# Nanobody substitutions at the interface with a HigA family antidote protein

The starting design was a 124-residue nanobody that sat against a HigA family addiction module antidote protein from Pseudomonadota, touching it with all three CDR loops.

Target sequence: MRTLGYVTPGDVLREEFLEPLAISGRQLARDIGVAPNRISQLLKGERSVTAETALLLAKRFETSPEFWLNLQNSHDLEKARDKLSASGLSFPEWGPHSSVL

Starting nanobody: QVQLQESGGGLVQAGGSLRLSCTVSGRTRYVLYVGWFRQAAGKGREFVAAMEWLLGQTYHTDSVKGRFTISKDSAKNTMYLQMNSLKPEDTAVYYCAHLRPGLEPDNESHVINWGQGTQVTVSS

Here is the predicted structure of the unmutated complex.
């Protein structure tokens, strides 16, 4: 597991889907019917995954749409936690068993 | 491409325990989905367990649920399979697998690449 930067949904899309399947960003844009710059920005980490984008990616790659949204949420939480911790805050562990119980 | 190296296999008596390790190397940005399959002599590979490393979701096949626990040590880039209450029918070659994330883990067509395998033998 790397610690040099935050994993974006675009990183996952590139490294686990596009590269192994030999699909270019331009081909993906054609496949899902969006402008190429939307895919380019997503891959660069300059655009967040919206629900619409999550649905389109889920259809194209046969994932759930929640998979893509959860990646975005995980990225945003990790980034925010690091920023707040650098200012002196600390947080409890909220693993999968830390809900309202 | 990620490289996978298994270790920890061996001979154990029924009721015993073993801990398998899978060390992941190569593409260092992150590793998302790693799991275990096993292949008994004369049979096909079957899914055992998997973990999605970034989001923490785990999966187990019914026959090992409650007996096998999958975990990770992110500092060592290593996934573990703790196997308790072992039975002779758990005897197999265990393979670590890099799975395409977001897909069902129990489908071999979703495996991007495999480790070399480690033998687990459970005697009665």
């Amino acid at each position: 597991m790397r610690t040099l930067g935050y994993v974006t949904p675009g990183d996952v899309l590139r490294e686990e889907f596009l590269e192994p399947l030999a699909i270019s960003g331009r081909q993906l844009a054609r496949d899902i019917g969006v402008a190429p710059n939307r895919i380019s920005q997503l891959l660069k980490g300059e655009r967040s995954v919206t629900a619409e984008t999550a649905l389109l990616l889920a259809k194209r790659f046969e994932t759930s749409p929640e998979f893509w949204l959860n990646l975005q949420n995980s990225h945003d939480l990790e980034k925010a936690r690091d920023k707040l911790s650098a200012s002196g805050l600390s947080f409890p562990e909220w693993g999968p068993h830390s809900s309202v119980l | 491409q990620v490289q996978l190296q298994e270790s920890g296999g061996g001979l154990v008596q029924a009721g015993g325990s073993l801990r398998l390790s899978c060390t992941v190397s190569g593409r260092t940005r992150y590793v998302l989905y790693v799991g275990w399959f096993r292949q008994a002599a004369g049979k096909g590979r079957e899914f055992v367990a998997a973990m999605e490393w970034l989001l923490g979701q785990t999966y187990h096949t019914d026959s090992v649920k409650g007996r096998f626990t999958i975990s990770k040590d992110s500092a060592k880039n290593t996934m573990y399979l703790q196997m308790n209450s072992l039975k002779p029918e758990d005897t197999a070659v265990y393979y670590c697998a890099h799975l395409r994330p977001g897909l069902e883990p129990d489908n071999e067509s979703h495996v991007i690449n495999w480790g070399q395998g480690t033998q687990v033998t459970v005697s009665s």

Every structure and binding effect described here came from computational prediction, not experiment. Numbering runs sequentially along each chain rather than following an antibody scheme.

In CDR1, Arg27 and Arg29 formed salt bridges to an acidic target helix, while Tyr30 and Leu32 packed around the target's Val12. In CDR2, Leu55 rested on target Asn70. In CDR3, His98 hydrogen-bonded to target Glu16, Arg100 and Pro101 covered a hydrophobic patch around target Phe17, and Leu103 lay against target Glu62 and Thr63. Each variant was built on, and compared with, the best design so far, called the template.

## Contacts across the three loops

Predicted binding after Arg29Ser was worse than that of the template. This CDR1 arginine had formed salt bridges with target Asp11 and Glu15, despite lying near target Arg2 and Arg14. Serine is short and uncharged, so it probably could not replace that attraction, although the variant had no reliable pose to inspect.

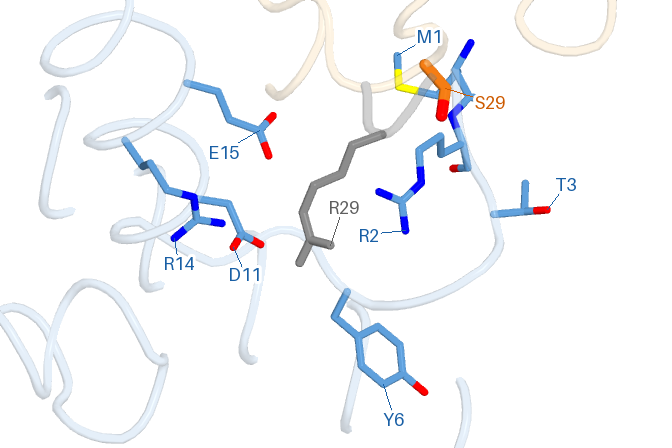
Arg29Ser laid onto the earlier design's pose near target Asp11, Arg14 and Glu15, with the old side chain gray, the new one orange and target residues blue. Only one of the repeated predictions is pictured each time, with dashes for its possible hydrogen bonds; the description keeps to bonds found in a majority of the models.

Gly102Trp made the nanobody a poorer predicted binder. The CDR3 glycine had only grazed target Glu62, Thr63, Ser64 and Phe67, and the tryptophan variant could not be placed with confidence. A large indole ring may have found too little room there.

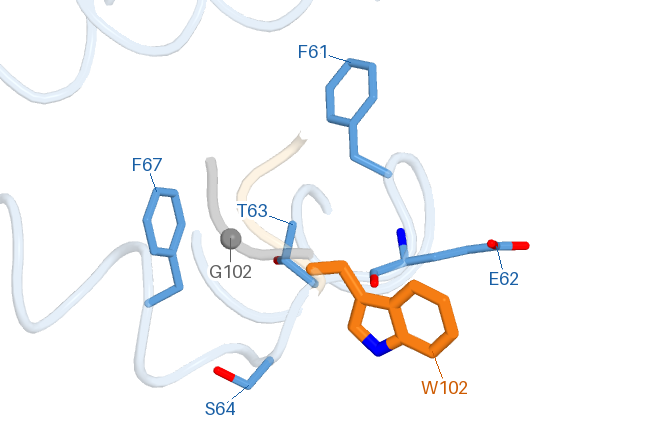
Gly102Trp beside target Glu62, Thr63, Ser64 and Phe67.

The Gly56Asn variant was expected to bind more tightly, and it became the template. Neither residue at this CDR2 position made steady contact with the target, so direct contacts did not explain the gain. The pose shifted, perhaps because replacing a flexible glycine changed the loop's preferred shape.

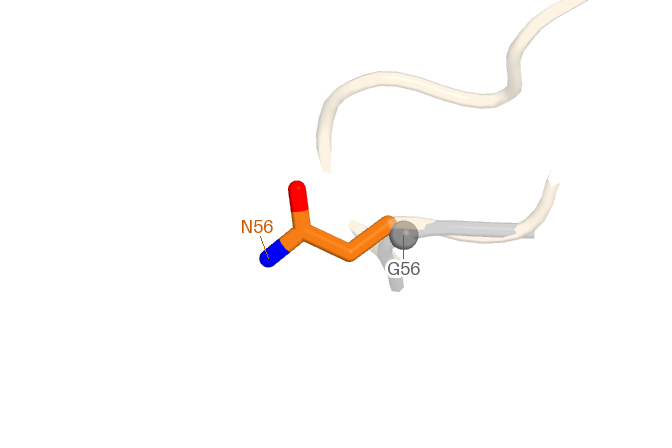
Gly56Asn, with no target residue close enough to be drawn.

With Arg29Asp, modelled binding was weaker than the template's. The arginine had still been paired with target Asp11 and Glu15, and the variant had no dependable pose. Aspartate would put a negative charge beside both carboxylates, likely outweighing any attraction to target Arg14.

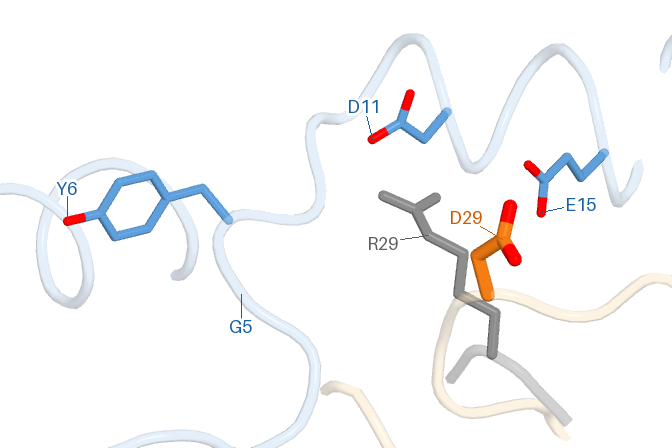
Arg29Asp near target Asp11 and Glu15.

Arg29Phe+Pro101His gave a poorer predicted binder, again without a trustworthy pose. It removed both the arginine's salt-bridging charge and the CDR3 proline that packed on target Glu16 and Phe67. Since position 29 had already proved sensitive, the histidine's share of the loss was unclear.

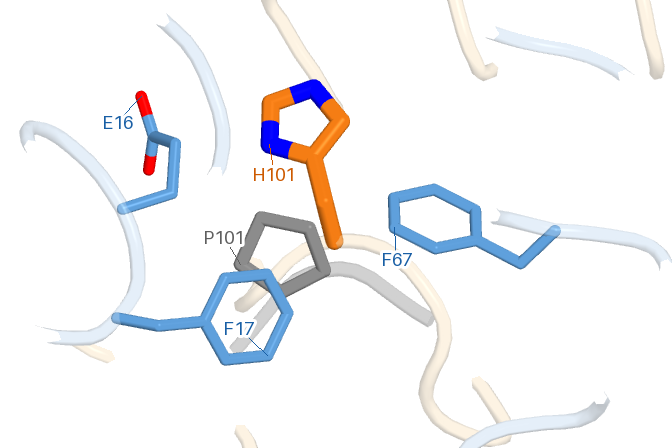
Pro101His, from the double variant, near target Glu16, Phe17 and Phe67.

## CDR1 packing on the acidic helix

The Arg27Trp+Tyr30Val variant was expected to bind about as well as the template, which was retained. Arg27 had packed on target Glu15, whereas tryptophan found no steady partner. Valine kept the tyrosine's packing on target Val7, Val12 and Glu15, and a hydrogen bond from its backbone to target Glu16 replaced the tyrosine's bond to Glu15. The binder's Arg29 lost its salt bridge to target Asp11 but also moved clear of target Arg14, so gains and losses may have cancelled.

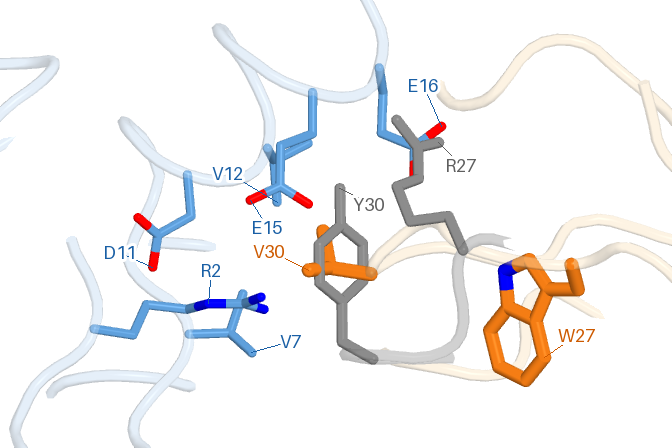
Arg27Trp+Tyr30Val with target Val7, Val12, Glu15 and Glu16.

Computed binding after Tyr30Leu fell below that of the template. Leucine packed on target Val7, Asp11 and Glu15, but lost the packing on Val12 and the hydrogen bond to Glu15. Valine had kept Val12 and found another hydrogen bond, which suggested that those features mattered more than an aromatic ring.

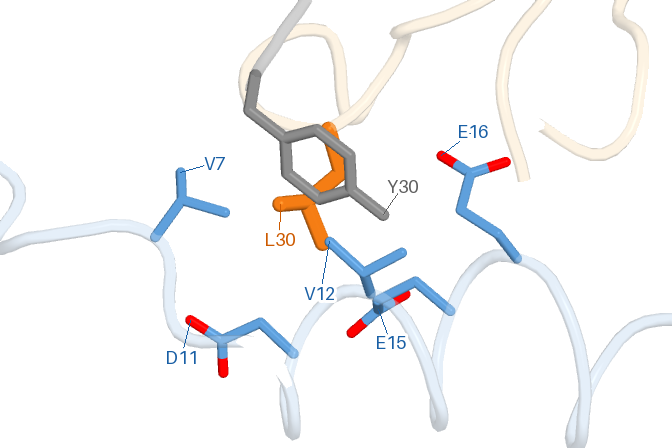
Tyr30Leu among target Val7, Asp11, Val12 and Glu15.

## CDR2 and CDR3 around the target's Phe67

Gly102Glu made the nanobody a far poorer predicted binder. Glycine had lightly brushed target Thr63, Ser64 and Phe67, and no credible pose emerged with glutamate. Like tryptophan, it added bulk in a seemingly tight spot, and its charge may also have been unwelcome near target Glu62.

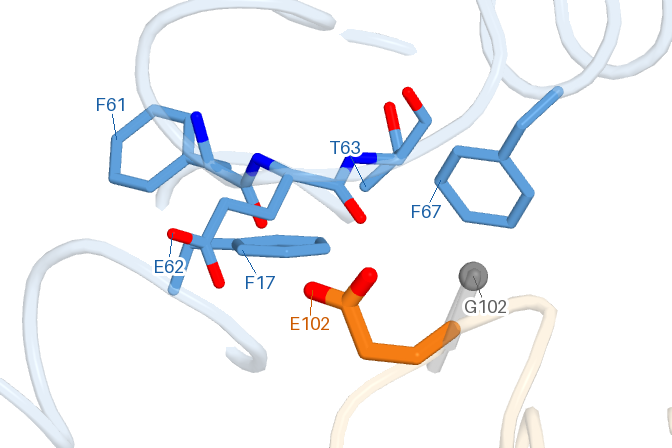
Gly102Glu near target Phe17, Glu62, Thr63 and Phe67.

The Glu52Arg+Leu55Val variant was expected to bind less tightly. In CDR2, Glu52 had just reached target Phe67, while Leu55 packed on target Asn70 and Leu71. The variant's placement was uncertain, and either the charge reversal or valine's shorter reach could have been responsible.

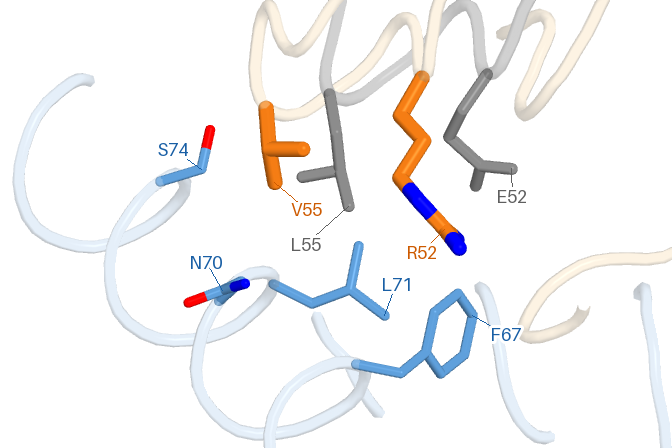
Glu52Arg+Leu55Val near target Phe67, Asn70 and Leu71.

Predicted binding after Leu103Asn was worse than the template's. Leucine had packed on target Glu62 and Thr63. Asparagine kept the Thr63 contact, hydrogen-bonded to the backbone of target Ser64 and made a backbone-to-backbone bond with Glu62. However, the pose shifted. The binder's Arg29 and Leu32 gained packing on target Val7 and Phe67, respectively, while its Leu54 left Val7 and its Pro101 left target Glu16. The new hydrogen bonds apparently did not pay for the rearrangement.

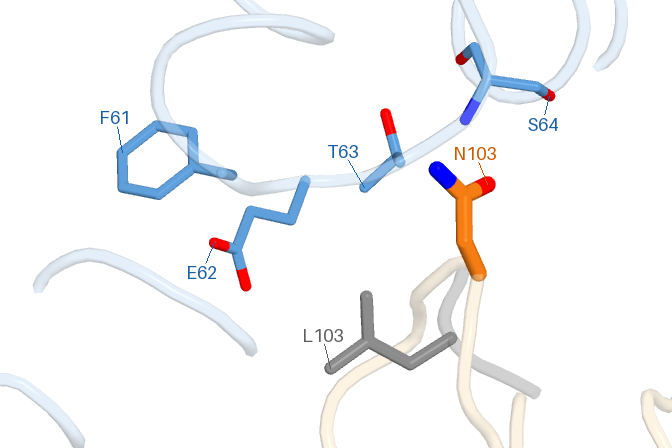
Leu103Asn beside target Glu62, Thr63 and Ser64.

Thr58Phe gave an essentially equivalent predicted binder and was not carried forward. The CDR2 threonine had only skimmed Ser98 and Ser99 in the target's tail, and phenylalanine made no lasting contact. Position 58 therefore looked peripheral, and the accompanying loss of binder Leu54's packing on target Val7 had no evident cost.

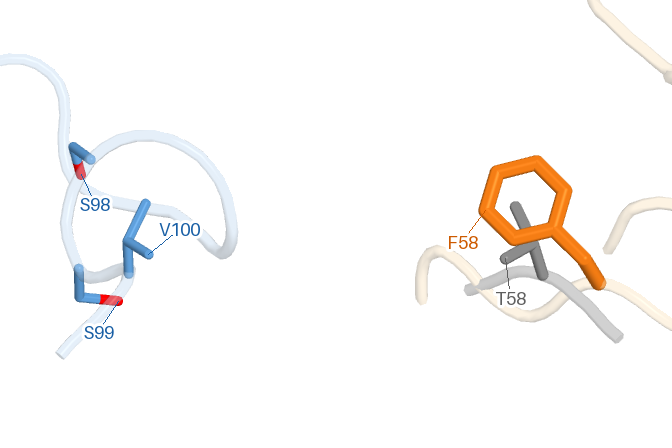
Thr58Phe near target Ser98, Ser99 and Val100.

The Leu54Phe+Leu103Glu variant was expected to bind far less tightly, and its pose was unresolved. Leu54 had packed on target Val7, and Leu103 on target Glu62 and Thr63. Repulsion between the new glutamate and Glu62 was plausible, but so was crowding by phenylalanine, and the two effects could not be separated.

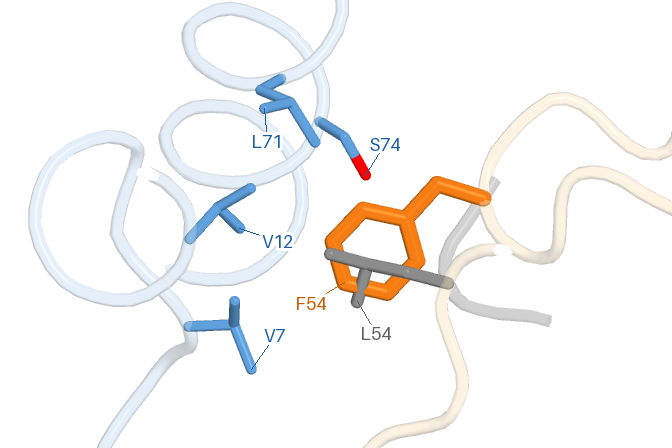
Leu54Phe, from the double variant, near target Val7, Val12, Leu71 and Ser74.

## The CDR2 edge of the interface

With Leu55Asp, modelled binding was poorer than the template's. Leucine's packing on target Asn70 and Leu71 disappeared, and aspartate made no steady contact in its place. The pose shifted, giving binder Arg27 a salt bridge to target Glu19 but separating binder Leu54 from target Val7. A short, charged side chain probably suited this partly nonpolar helix face poorly.

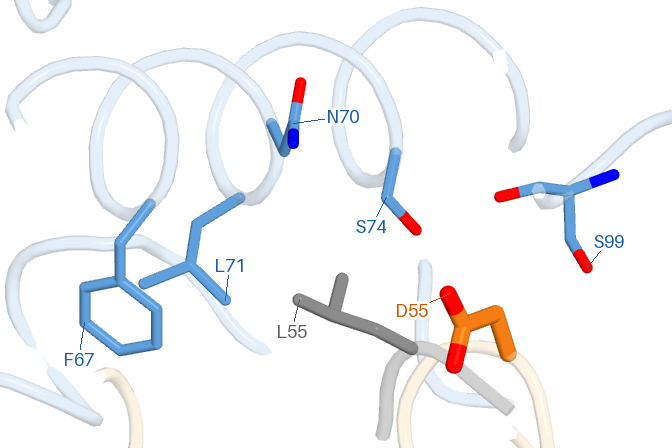
Leu55Asp near target Phe67, Asn70 and Leu71.

Trp53Leu+Gln57Glu made the nanobody a better predicted binder and became the template. Neither original residue had steadily touched the target. Leu53 now packed on target Met1, while Glu57 remained out of contact. In the shifted pose, binder Leu54 moved from target Val7 to Asn70, and binder Arg29 packed on Val7, away from target Arg14. The binder's Tyr30 lost its hydrogen bond to target Glu15. The new seating may explain the gain, but neither substitution could be credited alone.

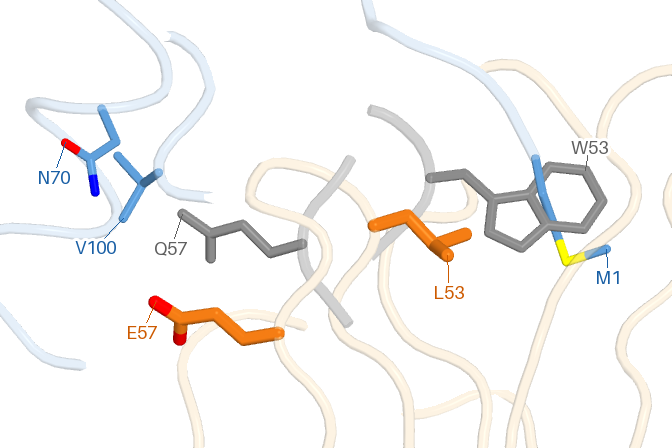
Trp53Leu+Gln57Glu with target Met1, Asn70 and Val100.

## CDR3 at the hydrophobic patch and adjoining loop

The Leu103Gln variant was expected to bind more tightly, and it took over as the template. Glutamine traded leucine's packing on target Glu62 and Thr63 for a hydrogen bond to the backbone of target Phe61, and binder Arg100 gained packing on target Glu16. Being longer than asparagine and, unlike glutamate, neutral, glutamine may have had the reach and chemistry for this site, although those alternatives were tried on an earlier template.

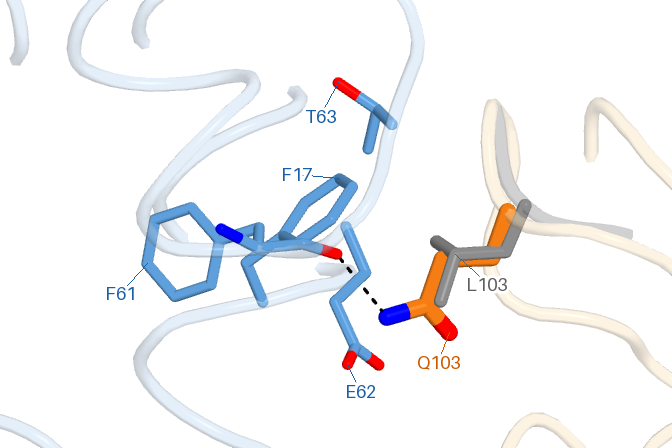
Leu103Gln near target Phe17, Phe61, Glu62 and Thr63.

Predicted binding after Leu32Gln+Gly102Ser was on par with that of the template, which stayed unchanged. Gln32 kept leucine's packing on target Val12 and added target Phe67, while Ser102 only grazed target Glu62 and Thr63. Elsewhere, the binder's Tyr30 and Arg100 lost contacts with target Glu16, as its Arg100 and Gln103 gained hydrogen bonds to the backbone of target Phe61 and Glu62, respectively. This looked like an even exchange, with a small residue tolerated at 102, at least in this pairing.

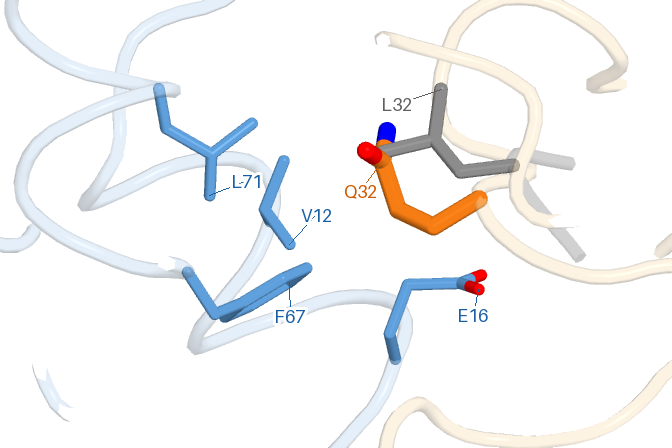
Leu32Gln, from the double variant, near target Val12, Glu16, Phe67 and Leu71.

Pro101Leu made the nanobody a far poorer predicted binder, with no convincing pose. Proline had packed on target Glu16, Phe17 and Phe67. Leucine is also nonpolar, so the likelier loss was proline's compact shape or its restraint on the CDR3 backbone, consistent with the earlier double variant containing histidine.

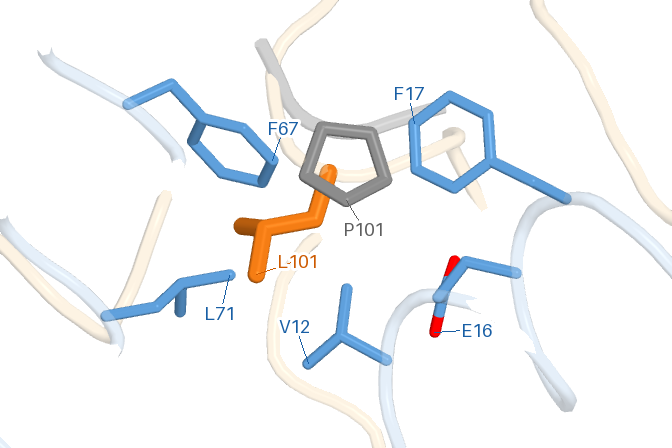
Pro101Leu near target Glu16, Phe17 and Phe67.

## The assembled interface

The best design overall carried Trp53Leu+Gly56Asn+Gln57Glu+Leu103Gln. It was predicted to bind far better than the starting nanobody, with moderate confidence in the modelled interface.

Final nanobody: QVQLQESGGGLVQAGGSLRLSCTVSGRTRYVLYVGWFRQAAGKGREFVAAMELLLNETYHTDSVKGRFTISKDSAKNTMYLQMNSLKPEDTAVYYCAHLRPGQEPDNESHVINWGQGTQVTVSS

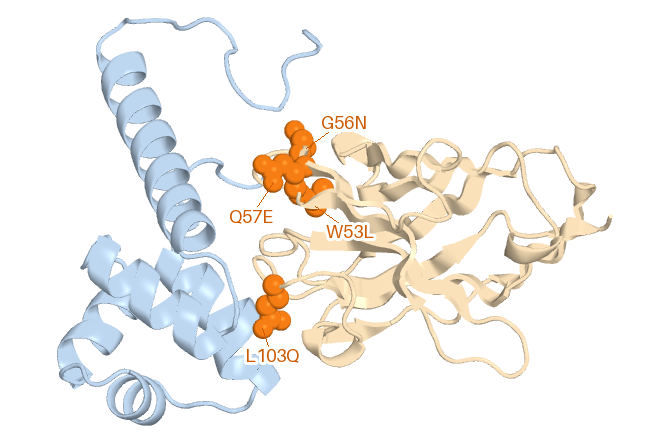
The whole final complex, with the target pale blue, the binder pale orange and side chains that differ from the start as orange spheres.

## What this target wants from a binder

The predictions favored a CDR3 that covered the target's Glu16, Phe17, Pro20, Leu21 and Phe67. The binder's Arg100, Pro101 and Ile112 supplied that packing, while its His98 and His110 hydrogen-bonded to target Glu16 and Glu62, respectively. Among these, only Pro101 was varied, and proline was preferred. The neighboring positions favored glycine or possibly serine at 102, and at 103 a long, neutral amide able to reach the backbone of target Phe61.

In CDR1, the predictions favored arginine at 29 near the acidic helix, although its main contact in the final design was packing on target Val7. Position 30 suited tyrosine, or valine in one pairing, and position 32 supplied packing on target Val12. Arg27 formed a salt bridge to target Glu15 but appeared replaceable.

In CDR2, leucine packing on target Asn70 and Leu71 was a recurring feature, supplied by Leu55 earlier and Leu54 in the end. The favored Asn56 and the Leu53/Glu57 pair seemed to act largely through the pose.

The predictions argued against acidic residues at binder positions 29, 55 and 102, and possibly 103. They also disfavored bulk at 102, leucine at 30, asparagine at 103 and the loss of proline at 101.